Interviewer: How does a nanobody grip helices that mix greasy side chains with polar and charged ones?

Designer: It has to cover the hydrophobic patches without stranding polar groups. Here they belong to a glycolipid transfer protein domain-containing protein from Panagrolaimidae. Every structure and outcome comes from comparing computed models, and none is measured.

Interviewer: The target sequence is MSADSFQIESVIKHFEECLHEENDIDLMTYVRAYEELSRLFNILGIIFSFVESDVKEKREILKQLYQQDSQSYKSVNSMVEYEIVPGQKPKQIGCRTLLRLHRALEFLILFVEDVHRSKPEDNISELFRDAYEKSLSQHHGWLIRKTVQLASHAVPSRDFLIKVIFAHGEEPTPEQLESVACKFVKVVQDVYDRVQLIYADNKLLNLP

The starting nanobody, numbered sequentially along its chain, is EVQLVESGGGLVQAGGSLRLSCVASGISIRNSQMAWYRQPPGNERDWVATILAIFTMYADSVKGRFTVSRDNAKNTLYLQMNSLEPEDTATYYCWDVWRDIWGQGTLVTVSS

Predicted starting complex, target first:
Amino acid sequence: MSADSFQIESVIKHFEECLHEENDIDLMTYVRAYEELSRLFNILGIIFSFVESDVKEKREILKQLYQQDSQSYKSVNSMVEYEIVPGQKPKQIGCRTLLRLHRALEFLILFVEDVHRSKPEDNISELFRDAYEKSLSQHHGWLIRKTVQLASHAVPSRDFLIKVIFAHGEEPTPEQLESVACKFVKVVQDVYDRVQLIYADNKLLNLP
Amino acid sequence: EVQLVESGGGLVQAGGSLRLSCVASGISIRNSQMAWYRQPPGNERDWVATILAIFTMYADSVKGRFTVSRDNAKNTLYLQMNSLEPEDTATYYCWDVWRDIWGQGTLVTVSS
Repeated sequence: MSADSFQIESVIKHFEECLHEENDIDLMTYVRAYEELSRLFNILGIIFSFVESDVKEKREILKQLYQQDSQSYKSVNSMVEYEIVPGQKPKQIGCRTLLRLHRALEFLILFVEDVHRSKPEDNISELFRDAYEKSLSQHHGWLIRKTVQLASHAVPSRDFLIKVIFAHGEEPTPEQLESVACKFVKVVQDVYDRVQLIYADNKLLNLP
Repeated sequence: EVQLVESGGGLVQAGGSLRLSCVASGISIRNSQMAWYRQPPGNERDWVATILAIFTMYADSVKGRFTVSRDNAKNTLYLQMNSLEPEDTATYYCWDVWRDIWGQGTLVTVSS
């Protein structure tokens, strides 16, 4: 097992960096933020390994596209321009790949906020299902939705989640928890909103 | 190239058993949600079973008779079908649910 722990500060840092250009998203720093999120998925247990496997595959697709054509895949805007050019029919593989990661961020924002605001008596499985129903479920077929419902019963305890997500496995103070969680939600929401706007403006939100 | 290839189908008498295999290449199925579907002649594909990590789920019509399992070392998904009935006659497909990749199918015919 790797010695690395989940570093929420690294996620925040890389998402802040991807917002550097106004009205755009730097694609590779977005991918770096997701690389750190992968450590979280690995820590959450074997039932979430399919999430990590799927996210890893998508990160690798975006990295390969960037490596083959760094100018076209430098940012979300440049990728969109390249892939939707009239008269050519690219498979829009970059746009479709990012859309899946984009949809996952909405779930992540909701779930992390719910965990942050939770009380010791709250049922984490219900919070997980609620966040899923408010976000990702609309993009999934019935079998995936049924499977997520089953997997929600294997979500780790509240105490474990609080420590792992926000405090490197240690008990956070209320001040540490509030500060980190609010900063995380704010930056991820900003990233989400920017991609959402770019995709909406280019009619890309419903790509298969 | 990613492929799923089913095998193990054939003709069997009612009450008999068959074991279907689905070999994956180009991907690892270790952490994937995998499913079996079947398409009876002249009908749409029906869900049969799914496996995710340690969790399995089955259609009501096959519960207690069919077992889905996975051998990660062989990158192979299995469907053990026992107490077969003529209604189980179908082409059986394996499906990587999250990647949306289907095999080509293997025909199972159950004679009365």

The first round is Q33L in CDR1, where the binder's Gln33 hydrogen-bonds to the target's Thr147. Good idea or bad?

Designer: Good idea: predicted affinity rises, and this becomes the parent, the design to beat. Leu33 rests against the target's Thr147 and Ile144, so nonpolar contact probably outweighs the lost hydrogen bond.

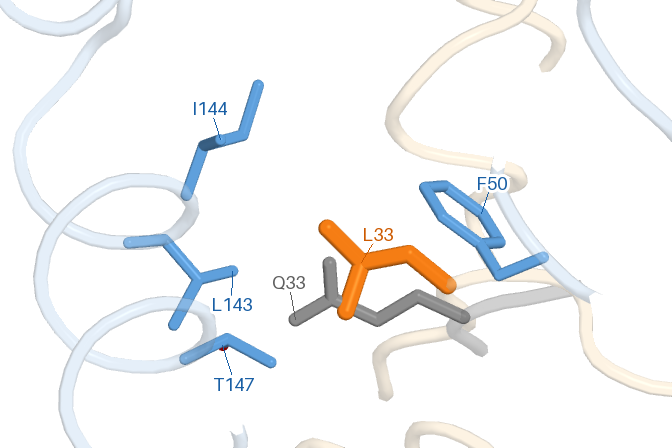
Q33L near target Phe50, Leu143, Ile144 and Thr147, with the old side chain gray, the new one orange and target residues blue. Dashes in these pictures mark polar contacts in a single prediction; a bond that most other predictions lack is treated as absent in the text.

Interviewer: The binder's Thr56, in CDR2, grazes target Leu150. Would T56L disrupt binding?

Designer: No, modelled binding looks undisturbed, and the parent stays. Leu56 finds no lasting partner, so its extra grease seems wasted.

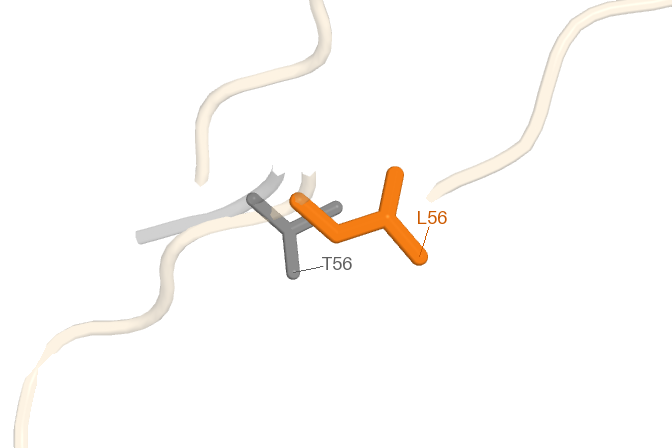
T56L, with no target residue close enough to draw.

Interviewer: Is T56D, a charge at that same spot, tolerated?

Designer: Yes, with predicted affinity about unchanged, so we keep the parent. Asp56 also makes no consistent contact, which suggests this position lies outside the interface.

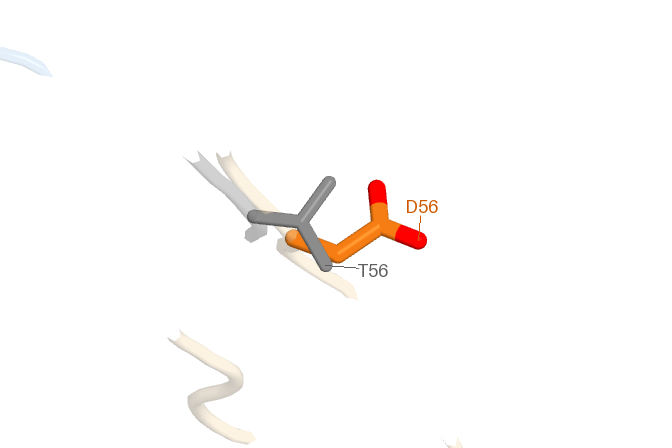
T56D, with no target residue within drawing range.

Interviewer: Assess whether S32G/M57I/W98F damages binding. The binder's Ser32 has no steady partner, Met57 touches target Lys146, Thr147 and Leu150, and Trp98 in CDR3 touches Phe50, His140 and Ile144.

Designer: It does; predicted binding suffers, and the swaps are dropped. Gly32 stays clear of the target, Ile57 loses Thr147, and Phe98 loses His140. Shorter reach or a looser loop could be responsible, but no swap is isolated.

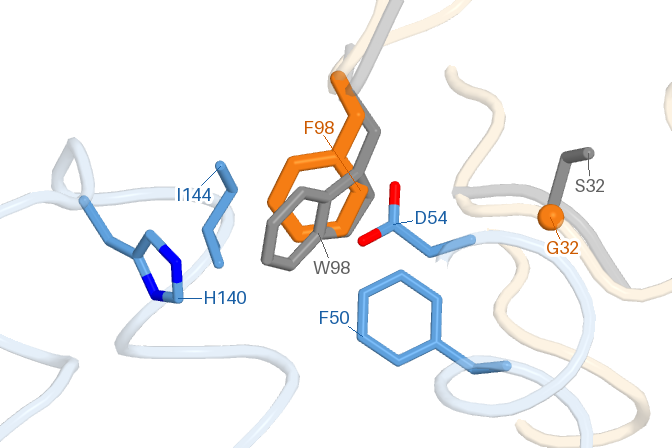
W98F and S32G, with target Phe50, Asp54, His140 and Ile144.

Interviewer: In the parent, CDR2's Phe55 lies against target Leu150, Ala151 and Ala154. Is F55P a good idea?

Designer: A bad one: predicted binding drops sharply, so it is discarded. The complex can no longer be modelled reliably. Proline probably covers too little of that patch and constrains the loop.

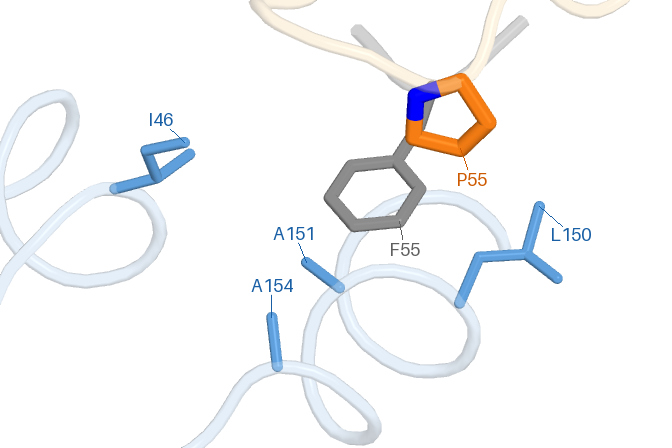
F55P, with target Ile46, Leu150, Ala151 and Ala154.

Interviewer: CDR3's Arg99 forms a salt bridge with target Glu57. Would R99W disrupt binding?

Designer: Yes, severely in the prediction, and Arg99 stays. No dependable docking emerges. Tryptophan cannot balance a carboxylate's charge, which is the likely cost.

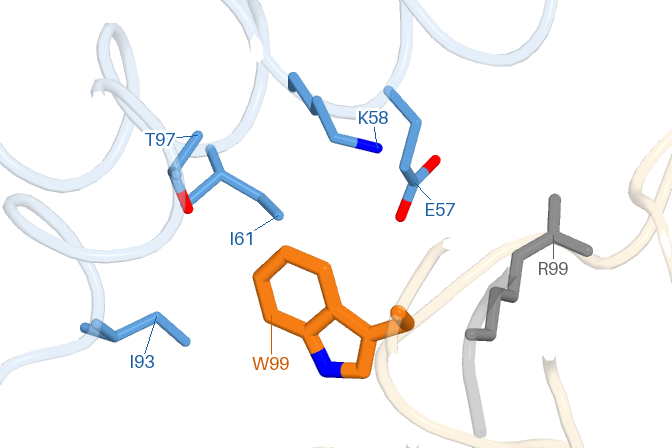
R99W, with target Glu57, Lys58, Ile61, Ile93 and Thr97.

Interviewer: Back to the binder's Phe55, on target Leu150, Ala151 and Ala154. Is F55L tolerated?

Designer: Yes, and computed affinity even improves, giving a new parent. Leu55 meets target Ile47 and Leu150. The binder's Leu52 and Ala53 also reach Ile47, and Trp98 gains a hydrogen bond to target Asp54, though a few other contacts fade. A smaller hydrophobe may let the nanobody seat better.

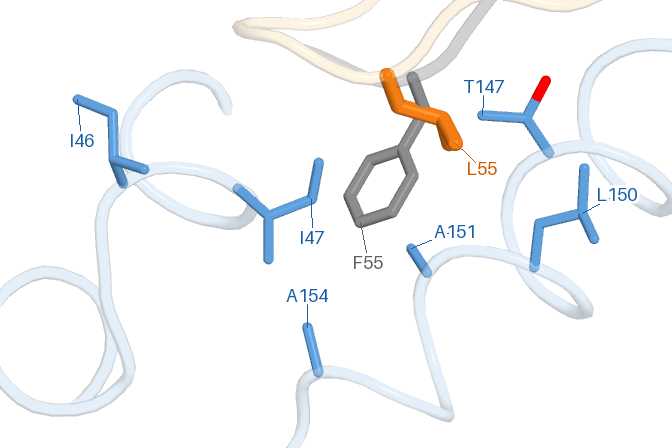
F55L, with target Ile46, Ile47, Thr147, Leu150, Ala151 and Ala154.

Interviewer: That Leu52, also in CDR2, now touches target Ile47, Phe50 and Thr147. Does L52P damage binding?

Designer: It does; predicted binding suffers badly, and we retain leucine. The placement becomes uncertain. Proline presumably removes a side chain bridging the helices and may distort the backbone.

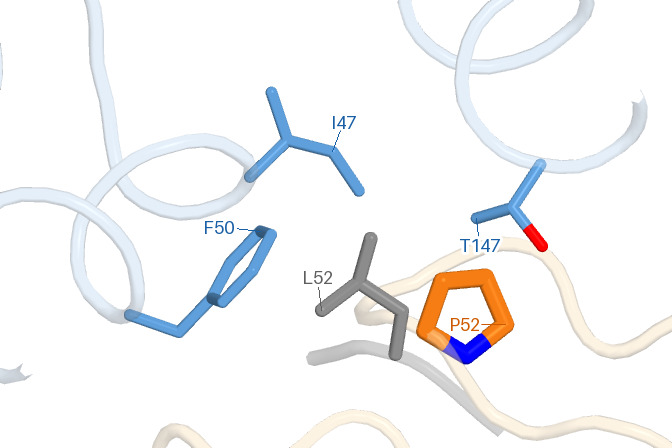
L52P laid onto the parent's pose, with target Ile47, Phe50 and Thr147.

Interviewer: The binder's Leu33 now touches just target Thr147, and Thr56 has no steady partner. L33I/T56V: good or bad?

Designer: Neither, really. Predicted binding holds steady, and the parent stands. Ile33 adds target Phe50, and Val56 stays unengaged. The binder's Trp95 gains Leu143 while Ala53 loses Ile46, so the changes may cancel.

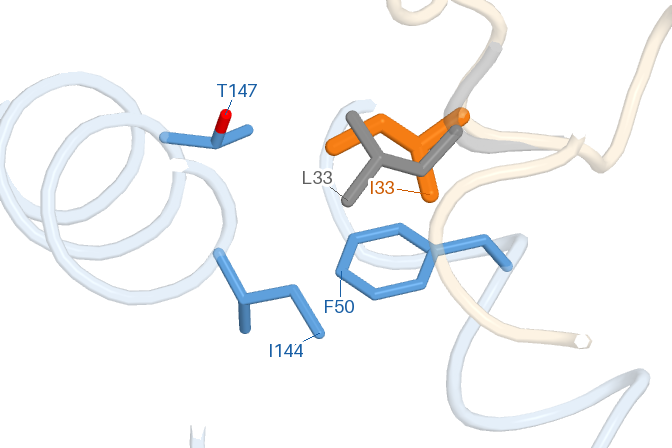
L33I, with target Phe50, Ile144 and Thr147.

Interviewer: Would S28T/I29L/L33I disrupt binding? In CDR1, Ser28 and Ile29 make no lasting contact, while Leu33 sits against target Thr147.

Designer: No, it enhances modelled binding, and all three carry forward. Ile33 again meets Phe50 and Thr147, and the binder's Asn31 now reaches target Ser53. Thr28 and Leu29 remain off the target but might reshape the loop. No single swap can take the credit.

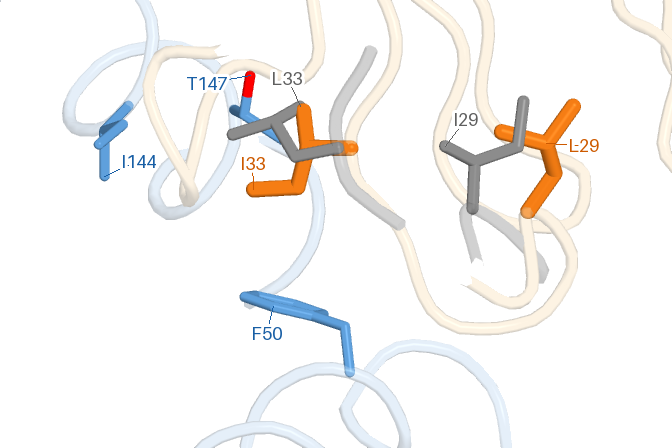
L33I and I29L, with target Phe50, Ile144 and Thr147.

Interviewer: The binder's Arg30 brushes target Ile46, and Ile33 contacts Phe50 and Thr147. Is R30N/I33V tolerated?

Designer: No, much predicted affinity is lost, and the parent stays. Asn30 has no stable contact, Val33 trades Thr147 for Ile144, and the binder's Ala53 leaves Ile47. Valine may be too small, but losing arginine could matter as much.

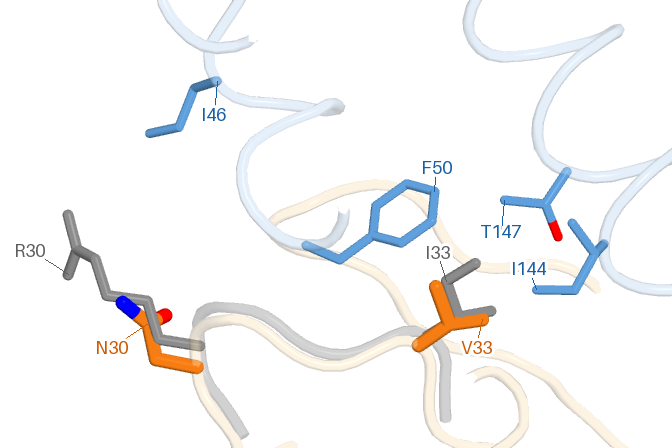
I33V and R30N, with target Ile46, Phe50, Ile144 and Thr147.

Interviewer: CDR3's Val97 nestles against target Leu143 and Ile144. Assess whether V97K damages binding.

Designer: It does, heavily by the prediction, so valine remains. There is no trustworthy bound arrangement. Pressing a long, charged side chain onto that greasy pair is probably costly.

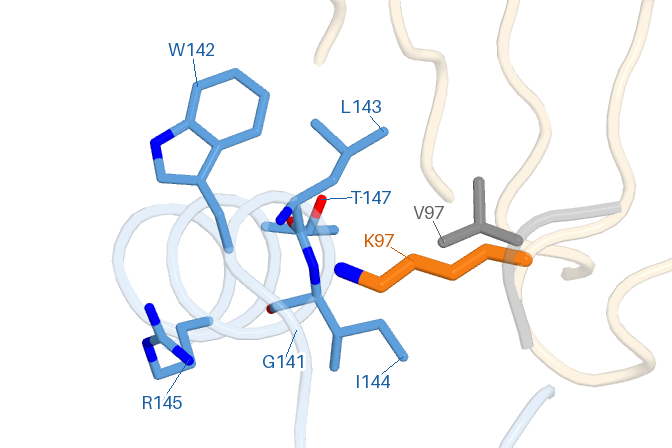
V97K laid onto the parent's pose, with target Trp142, Leu143, Ile144, Arg145 and Thr147.

Interviewer: What about L52F/L55R/V97L? The binder's Leu52 touches target Ile47, Phe50 and Thr147; Leu55 touches Ile47, Leu150 and Ala151; and Val97 touches Leu143 and Ile144.

Designer: Bad idea; predicted binding plunges, and none is kept. The nanobody has no convincing placement. Crowding, or a charge on a nonpolar patch, could explain it, but the swaps cannot be separated.

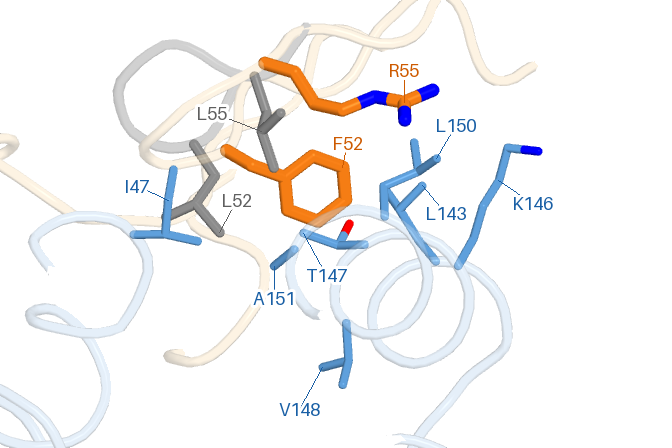
L52F and L55R laid onto the parent's pose, with target residues including Ile47, Thr147, Leu150 and Ala151.

Interviewer: The binder's Asn31 hydrogen-bonds to target Ser49 and touches Ser53, while Thr56 remains free. Would N31L/T56V disrupt binding?

Designer: No, computed binding improves, making this the parent. Leu31 lies across both serines, and Val56 still has no partner. The binder's Ile33 loses Thr147 and Ala53 loses Ile47. Leucine may cover that helix better than asparagine does.

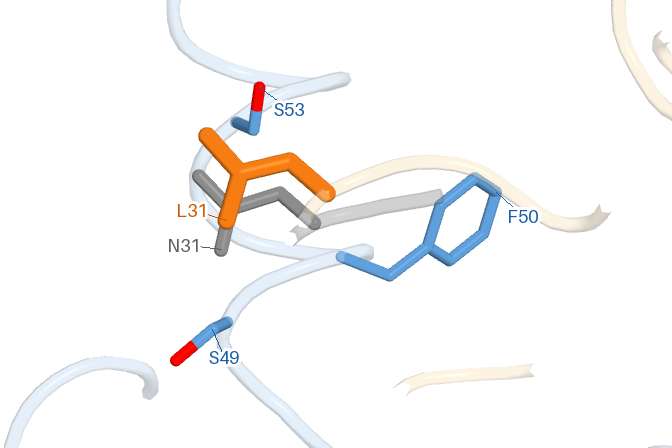
N31L, with target Ser49, Phe50 and Ser53.

Interviewer: Is L31N tolerated, replacing that leucine on target Ser49 and Ser53 while keeping Val56?

Designer: No, predicted affinity falls steeply, so Leu31 stays. Asn31 only skims Ser49, Phe50 and Ser53, although the binder's Ala53 regains Ile47. This isolates position 31 and points to leucine as the source of the previous gain.

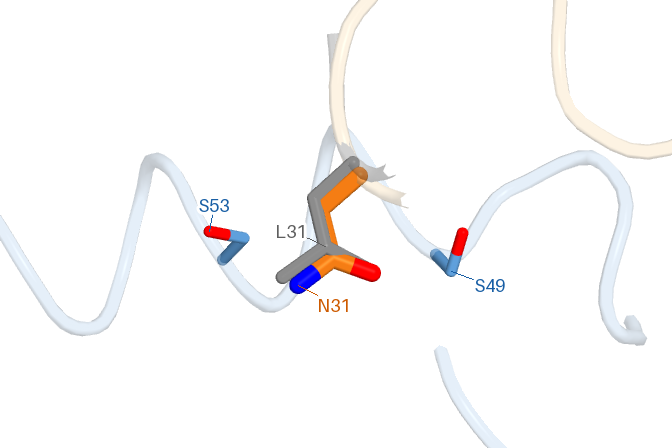
L31N, with target Ser49 and Ser53.

Interviewer: Which design comes out best overall?

Designer: The one carrying S28T/I29L/N31L/Q33I/F55L/T56V, with a confidently modelled interface and far better predicted binding than the start. Its sequence is EVQLVESGGGLVQAGGSLRLSCVASGITLRLSIMAWYRQPPGNERDWVATILAILVMYADSVKGRFTVSRDNAKNTLYLQMNSLEPEDTATYYCWDVWRDIWGQGTLVTVSS

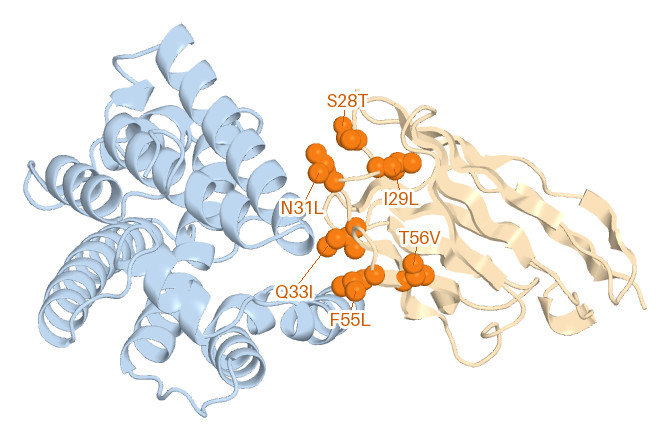
The final complex, with the target pale blue, the binder pale orange and side chains that differ from the start as orange spheres.

Interviewer: So what does this target want from a binder?

Designer: The predictions favor medium-sized hydrophobes in CDR1 and CDR2: Leu31 over target Ser49 and Ser53, Ile33 and Leu52 against Phe50, and Leu55 against Ile47, Leu150 and Ala151. The binder's Met57 covers target Lys146, Thr147 and Leu150, while Val97 and the untested Trp47 and Trp95 gather around Leu143.

The polar anchors are the binder's Arg99, paired with target Glu57, and Trp98, which hydrogen-bonds to Asp54 while touching Phe50, His140 and Ile144. Binder position 56 looks permissive. The models argue against proline at 52 or 55, lysine at 97, asparagine at 31, and trading Arg99's charge for aromatic bulk.